# Reading a Nanobody Interface on Enhancer of Rudimentary Homolog

The surface in question is a helical face of enhancer of rudimentary homolog from Galdieria, flanked by a few loop residues. It mixes aromatic and greasy side chains with several glutamines. The binder is a nanobody, which covers this face with its three variable loops, CDR1, CDR2 and CDR3. Everything here is computed, not measured: models generate the interfaces, and the effects on binding are predictions from scoring them.

Target sequence: MGFSPVLVLVQWNRNKSSKTFYEYPSLEEALQGLCSWYENQLRQVQPHLVRIRYEANDLLHFLQQLTQLECLLYDSREGKYIPYGKEWIKQRMLGFLTRKANMK

Starting nanobody sequence: QVQLQESGGGLVEAGGSLRLSCLGSGLFDILFYTGWFRQAPGKEREFVASILIFARITNYADSVKGRFTISRDNAKNTVYLQMSSLKPEDTAVYYCAGKAFFSDLVWGQGTQVTVSS

Co-folded model of the target and the binder:
Amino acid sequence: MGFSPVLVLVQWNRNKSSKTFYEYPSLEEALQGLCSWYENQLRQVQPHLVRIRYEANDLLHFLQQLTQLECLLYDSREGKYIPYGKEWIKQRMLGFLTRKANMK
Amino acid sequence: QVQLQESGGGLVEAGGSLRLSCLGSGLFDILFYTGWFRQAPGKEREFVASILIFARITNYADSVKGRFTISRDNAKNTVYLQMSSLKPEDTAVYYCAGKAFFSDLVWGQGTQVTVSS
Repeated sequence: MGFSPVLVLVQWNRNKSSKTFYEYPSLEEALQGLCSWYENQLRQVQPHLVRIRYEANDLLHFLQQLTQLECLLYDSREGKYIPYGKEWIKQRMLGFLTRKANMK
Repeated sequence: QVQLQESGGGLVEAGGSLRLSCLGSGLFDILFYTGWFRQAPGKEREFVASILIFARITNYADSVKGRFTISRDNAKNTVYLQMSSLKPEDTAVYYCAGKAFFSDLVWGQGTQVTVSS
């Protein structure tokens, strides 16, 4: 059984049945995954748009509205996942979006 | 949870104007999407207008562009549809809709708009 370096725990809304988790091979891919969640939600209400446009603050607002959001990074020295909360994730997301904008 | 309630429908002459209101209760600010749909007798419910991402992006059906304006006042938990240059073809029950992330659309009960010629 393989392990994932990053787990993202999320509760989408107040309904406890909306709790789930996602596995990612890296923090960068986890942050991209969060962007994709948001983009997919936008696409569901605008199915005719070819390109989805949003600003960084829109994405951060999306993350803030999630009932729960935690990023668990595997620490091989301790043999366990270290949890990081919503504010930490938002700060890393800002850095990620900045790097992504500079590459294009 | 959010509940939506429309108001402001009624009878209006062709060429006239009408403003619909959609009041949200509960956690209105979690709705990233709010919009208006309408359903005429014997027809499918159709899209009219929407506001996405805190009133930054608006969309309109081609049939209402230039005549209808959607707006959202977050302080009042209300979405508006200002209708002008009304036509008999605009006669329908108008529904307010909203969506939070990873949830189904929430619908109001509807308000009747009747445009006489």

Residues are numbered sequentially along each chain shown, not by an antibody scheme.

On the target, helix residues W37, Y38, Q41, L42 and V45 line up near F62 and Q65, with W12 and N13 on a neighboring loop. In the starting model, binder F101 and F102 (CDR3) rest against Q41 and F62, F101 also meeting Y38 and F102 meeting W12. Binder F32 (CDR1) covers Q41, L42 and V45, while Y33 (CDR1) and K99 (CDR3) also lie against V45. In CDR2, L52 meets L42 and Q46, I53 meets D58, and F54 meets H61. Each problem below alters the working design, meaning the best design so far.

## 1. I57P

Problem. I57 sits in CDR2. Would I57P be a predicted gain or loss for binding to the target?

Solution. Neither one; predicted binding is about the same, and the working design stays as it is. I57 only grazes target R53, and P57 only grazes target Q46. One faint contact replaces another, which probably explains the small effect.

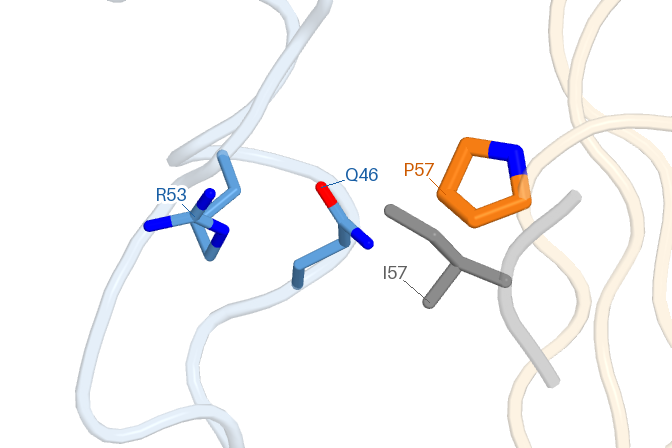
Close-up of I57P near target residues Q46 and R53, with the old side chain gray, the new one orange and the target's residues blue. The close-ups each come from a single predicted structure, whose polar contacts are dashed; the text counts only contacts that most of the models share.

## 2. F32L

Problem. Hypothetically, would F32L, in CDR1, make this binder worse at binding the target or better?

Solution. Worse, by prediction, so the edit is dropped. F32 lies across target Q41, L42 and V45, whereas the model finds no reliable placement for L32. Leucine is greasy too, but it lacks the aromatic ring, so it likely covers this patch less well.

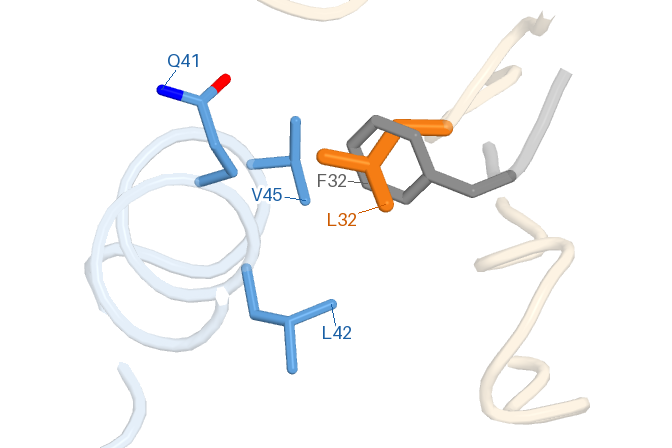
Close-up of F32L with target residues Q41, L42 and V45.

## 3. K99R with F102Y

Problem. Both edits fall in CDR3. If K99R and F102Y were the only differences from the working design, would predicted binding remain the same?

Solution. No, it would decrease, and neither edit is kept. K99 sits against target V45; F102 meets W12, Q41 and F62, and its backbone hydrogen-bonds to Q41. The variant's interface is not modelled with confidence. K99R keeps the positive charge but adds bulk, and F102Y adds a hydroxyl; the pair cannot show which one hurts.

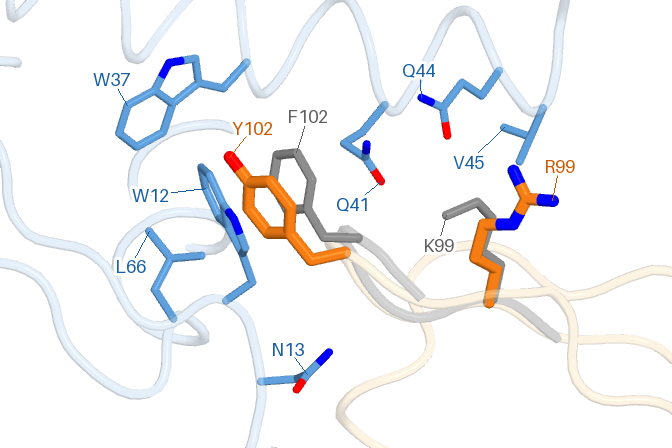
Close-up of K99R and F102Y, the variant laid onto the earlier design's pose, with target residues including W12, Q41 and V45.

## 4. I57Q

Problem. Answer with up, down, or flat: how does the I57Q variant affect predicted binding?

Solution. Up, and Q57 joins the working design. Both I57 and Q57 merely brush target R53, so the contacts alone do not account for the gain. A plausible reason is that a polar side chain suits this polar edge better than a greasy one.

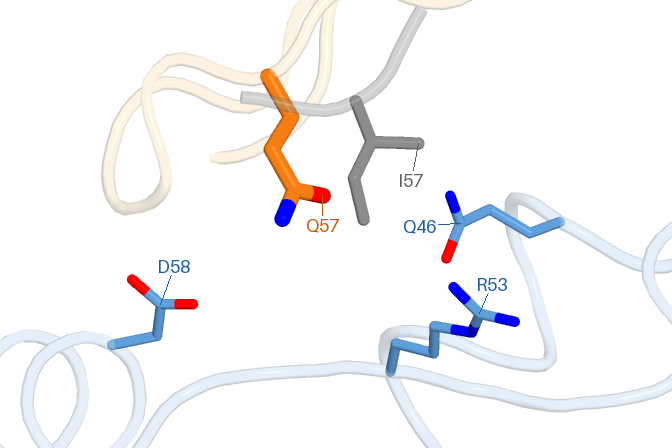
Close-up of I57Q with target residues Q46, R53 and D58.

## 5. L27I with Y33R

Problem. Both edits are in CDR1. Give a verdict on L27I plus Y33R: tighter, looser, or same predicted binding?

Solution. Looser, by a large predicted margin; the working design is unchanged. L27 has only a faint contact with target R14, while Y33 lies against V45. Neither replacement has a dependable modelled position. Y33R puts a charge where an aromatic ring met a greasy valine, so it is the likelier culprit, though the pair does not prove it.

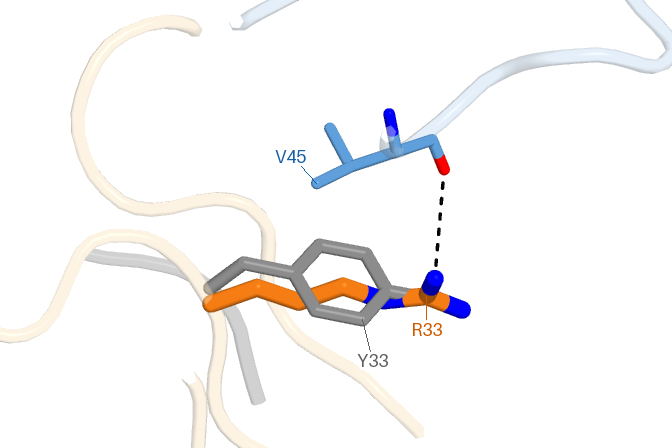
Close-up of Y33R with target residue V45.

## 6. L52R with N59R

Problem. Both edits are in CDR2. Would L52R and N59R together be a predicted gain or loss for binding to the target?

Solution. A loss, so both are set aside. L52 leans on target Q46 and N59 just reaches it; neither arginine settles into a trustworthy pose. The two edits add two positive charges and bulk, which may not suit a spot held by a compact leucine. Their separate effects remain unknown.

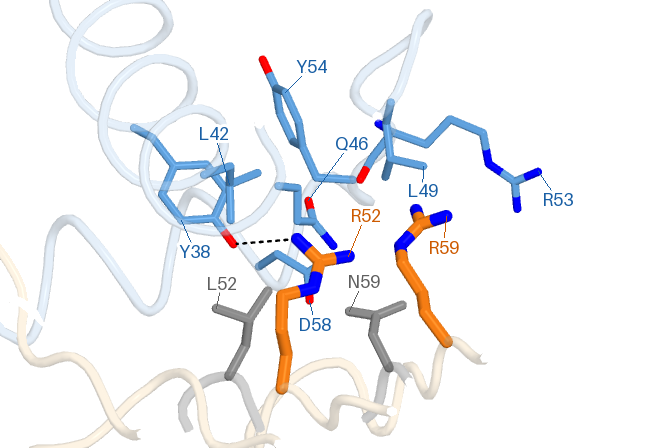
Close-up of L52R and N59R with target residues including L42, Q46, R53 and D58.

## 7. A55N with F102N

Problem. A55 is in CDR2 and F102 in CDR3. Hypothetically, would A55N plus F102N make this binder worse at binding the target or better?

Solution. Much worse, by prediction, and the working design stands. A55 makes slight contact with target D58. F102 covers W12 and Q41, with a backbone hydrogen bond to Q41. The model places neither asparagine reliably. Losing the aromatic ring at 102 is the more probable cause, but the edits are not separated.

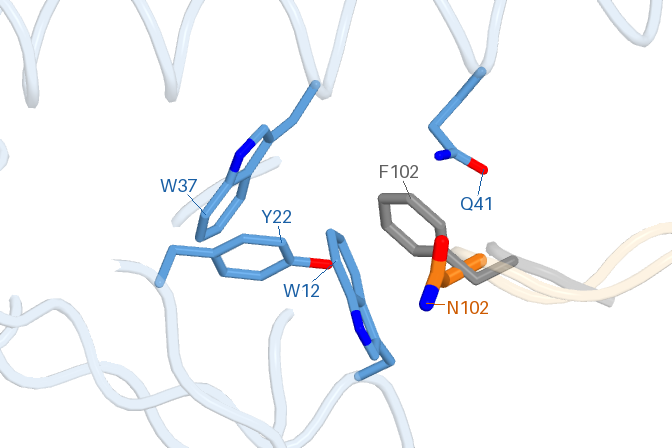
Close-up of F102N with target residues W12, Y22, W37 and Q41.

## 8. L52Y

Problem. If L52Y, in CDR2, were the only difference from the working design, would predicted binding remain the same?

Solution. No, it would decrease sharply, and L52 is retained. Leucine rests on target Q46, while Y52 has no well-defined position. Tyrosine is much larger than leucine, so the likely trouble is room: this spot may not accommodate the extra bulk.

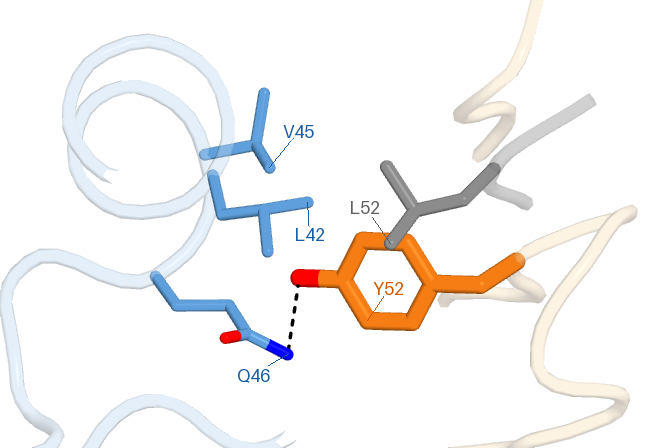
Close-up of L52Y with target residues L42, V45 and Q46.

## 9. F54H with F102Y

Problem. One edit is in CDR2, the other in CDR3. Answer with up, down, or flat: how does the F54H and F102Y variant affect predicted binding?

Solution. Up, and both edits enter the working design. F54 meets target H61 and Q65; H54 meets D58 and H61 and hydrogen-bonds to H61. F102 touches W12 and Q41; Y102 also reaches F62 and L66, and its backbone now bonds to N13 as well as Q41. Wider contact at both positions fits the gain, but the shares cannot be divided here.

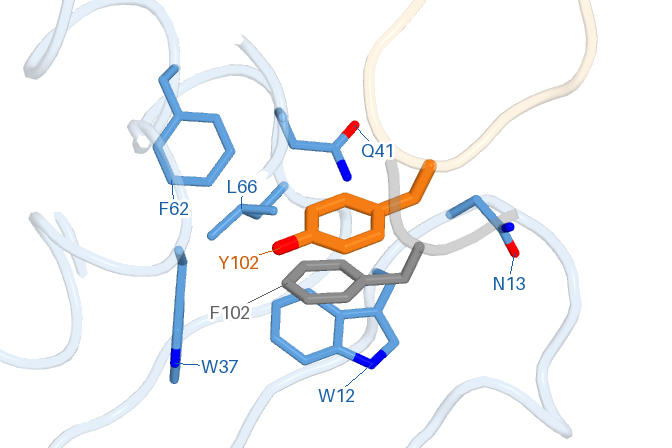
Close-up of F102Y with target residues including W12, N13, Q41, F62 and L66.

## 10. I30H

Problem. I30 is in CDR1. Give a verdict on I30H: tighter, looser, or same predicted binding?

Solution. Same, roughly, so I30 stays. Isoleucine and histidine both rest against target Q65. Elsewhere, binder Q57 loses a hydrogen bond to Q46, with no clear predicted penalty. The preserved contact with Q65 probably explains the tolerance.

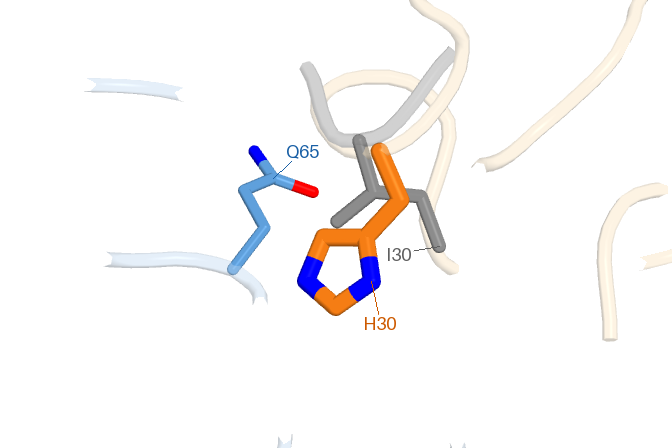
Close-up of I30H with target residue Q65.

## 11. Y102F

Problem. This CDR3 edit removes one hydroxyl. Would Y102F be a predicted gain or loss for binding to the target?

Solution. A loss, and Y102 stays. Both rings lie against W12, Q41 and F62, but F102 gives up L66 and the backbone hydrogen bond to N13, keeping the one to Q41. With no other edit present, the comparison favors tyrosine here, probably because its polar hydroxyl suits the site.

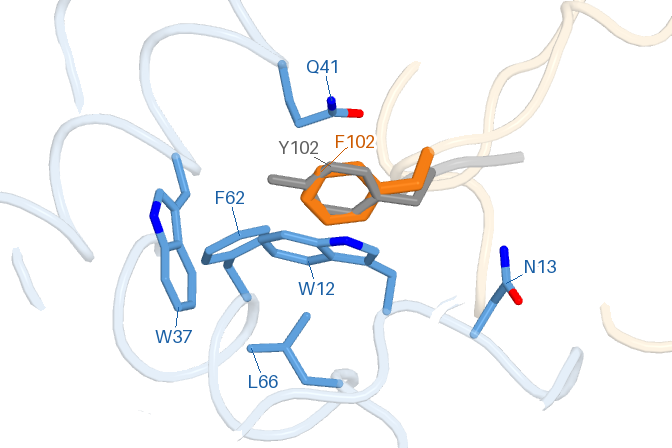
Close-up of Y102F with target residues including W12, N13, Q41, F62 and L66.

## 12. F101M

Problem. Hypothetically, would F101M, in CDR3, make this binder worse at binding the target or better?

Solution. Much worse, by prediction; F101 is kept. Phenylalanine nestles among target Y38, Q41, F62 and Q65, whereas M101 gets no convincing placement. Methionine is also greasy, so the missing ring is the likely problem beside two aromatic neighbors.

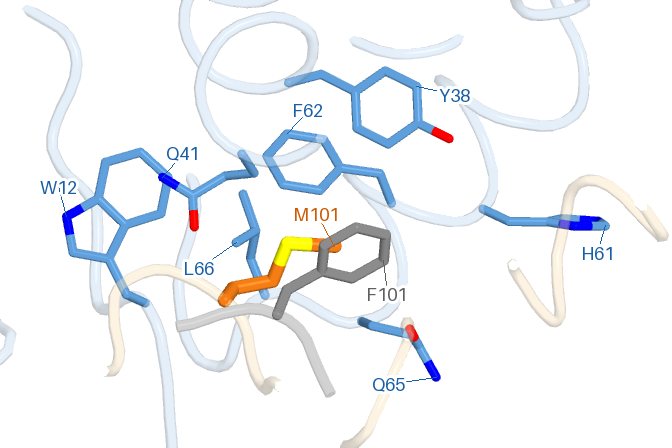
Close-up of F101M with target residues including Y38, Q41, F62 and Q65.

## 13. T34V

Problem. T34 is in CDR1 and makes no lasting contact with the target. If T34V were the only difference from the working design, would predicted binding remain the same?

Solution. No, it would increase, and V34 is carried forward. Valine makes no steady target contact either. Around it, L52 gains L42 and K99 gains a hydrogen bond to Q44, while F32 loses L42. The effect is presumably indirect, but these shifts do not establish how it arises.

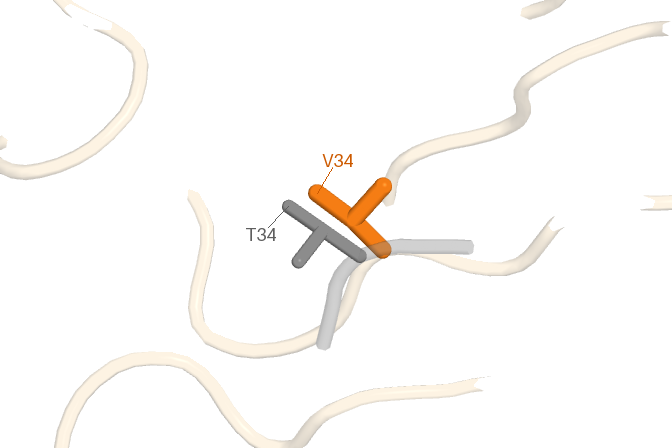
Close-up of T34V, where no target residue is close enough to be drawn.

## 14. I30L with Y102N

Problem. Answer with up, down, or flat: how does the variant carrying I30L (CDR1) and Y102N (CDR3) affect predicted binding?

Solution. Down, steeply, and the working design is unchanged. I30 lightly touches Q65; L30 lightly touches R14 and Q65. N102 keeps W12 and the backbone bond to Q41 but loses its contacts with Q41, F62 and L66, and the backbone bond to N13. Q57 also loses its bond to Q46. The small, ringless asparagine is the likelier cause, though the edits come together.

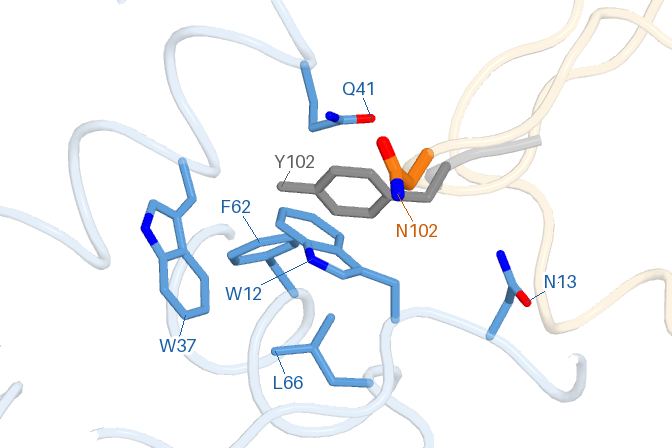
Close-up of Y102N with target residues including W12, N13, Q41, F62 and L66.

## 15. I30H with V34 in place

Problem. The CDR1 edit I30H returns, now on the design carrying V34. Give a verdict: tighter, looser, or same predicted binding?

Solution. Same, or nearly so, and I30 remains. Both side chains make only a light contact with target Q65. So little rests on this position that the swap probably has little to disturb.

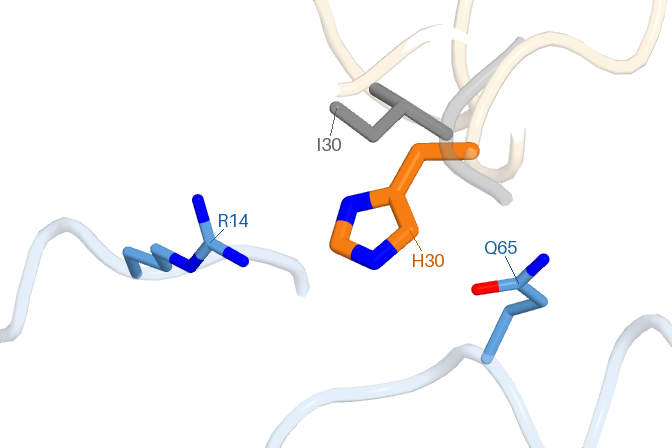
Close-up of I30H with target residues R14 and Q65.

## 16. Y102H

Problem. Would Y102H, in CDR3, be a predicted gain or loss for binding to the target?

Solution. A loss, and a large one; Y102 stays. H102 still meets W12, Q41 and F62, keeps both backbone hydrogen bonds and even adds a side-chain bond to Q41. It loses only L66, so the contacts do not explain the size of the drop. Histidine's smaller, more polar ring may simply suit this largely aromatic pocket less well.

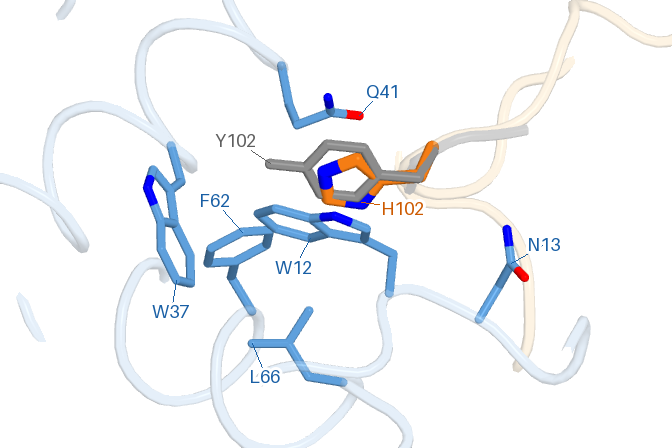
Close-up of Y102H with target residues including W12, N13, Q41, F62 and L66.

## 17. F32H

Problem. Hypothetically, would F32H, in CDR1, make this binder worse at binding the target or better?

Solution. Neither better nor worse, to a close approximation, by prediction; F32 is retained. Phenylalanine covers Q41 and V45, while histidine keeps only V45. Meanwhile K99 gains a hydrogen bond to Q41. Histidine is still aromatic, which may be why it is tolerated.

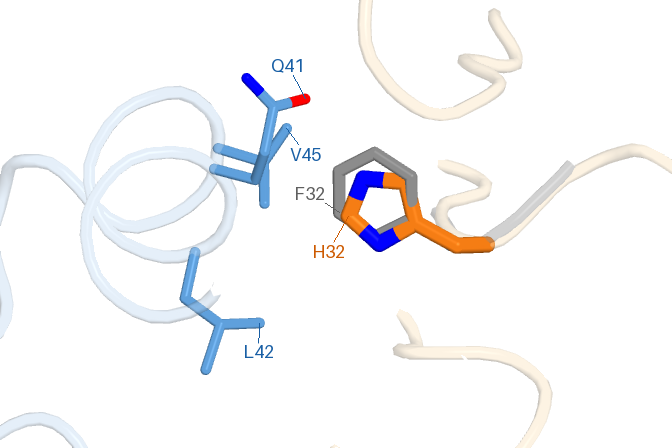
Close-up of F32H with target residues Q41, L42 and V45.

## 18. Y102F with V34 in place

Problem. The hydroxyl at CDR3 position 102 is removed again, this time beside V34. If Y102F were the only difference from the working design, would predicted binding remain the same?

Solution. No, it would decrease, and Y102 is kept. F102 retains every listed contact of Y102, and K99 even gains a hydrogen bond to Q41, so the contacts do not explain the loss. The missing hydroxyl is the one chemical change, and its polarity probably matters.

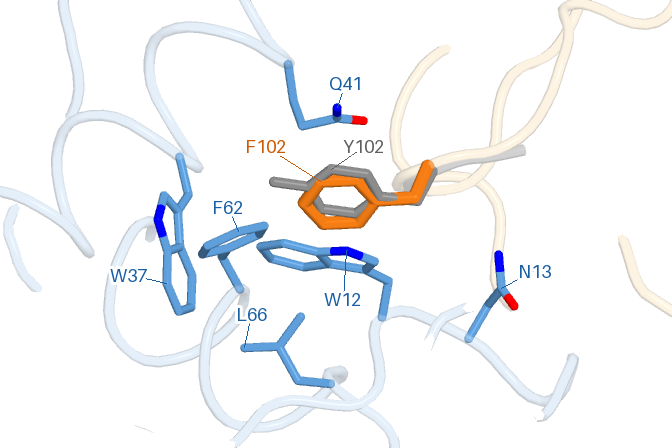
Close-up of Y102F with target residues including W12, N13, Q41, F62 and L66.

## The best design

The best design is the one reached with T34V. It carries I57Q, F54H, F102Y and T34V, and its predicted binding is far better than the start's.

Final nanobody sequence: QVQLQESGGGLVEAGGSLRLSCLGSGLFDILFYVGWFRQAPGKEREFVASILIHARQTNYADSVKGRFTISRDNAKNTVYLQMSSLKPEDTAVYYCAGKAFYSDLVWGQGTQVTVSS

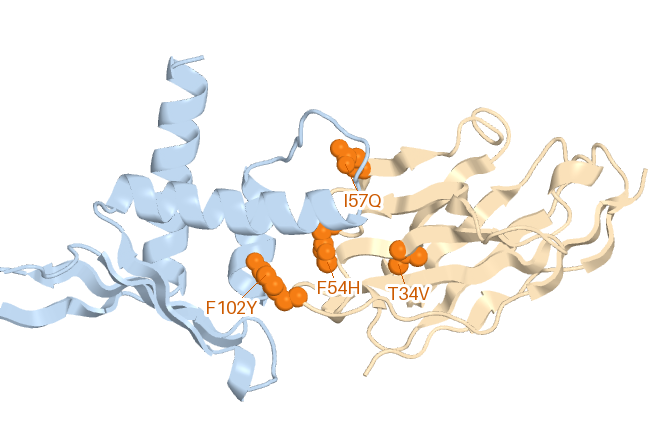
The whole final complex, with the target pale blue, the binder pale orange and the side chains that differ from the start as orange spheres.

## What this target wants from a binder

The predictions favor a CDR3 with two aromatic residues. Position 101 wants phenylalanine against Y38, Q41, F62 and Q65; methionine fails there. Position 102 wants tyrosine among W12, Q41, F62 and L66. Phenylalanine is weaker and histidine much weaker, while asparagine does badly in both pairs that include it.

Near V45, position 32 favors an aromatic ring: histidine passes, leucine does not. Y33 is best left alone, since the pair containing Y33R fares very badly. At position 52, the predictions favor leucine over tyrosine, and arginine is suspect, though tested only alongside N59R. K99 also looks worth keeping, but K99R is likewise tested only in a pair.

At the rim, position 57 favors glutamine, which bonds to Q46 in the final model, while position 30 tolerates histidine. Histidine at 54 arrives in a successful pair, so its own value is unproven. Finally, T34V shows that a residue without steady target contact can still matter. The main things to avoid are lost rings in CDR3 and extra bulk at position 52.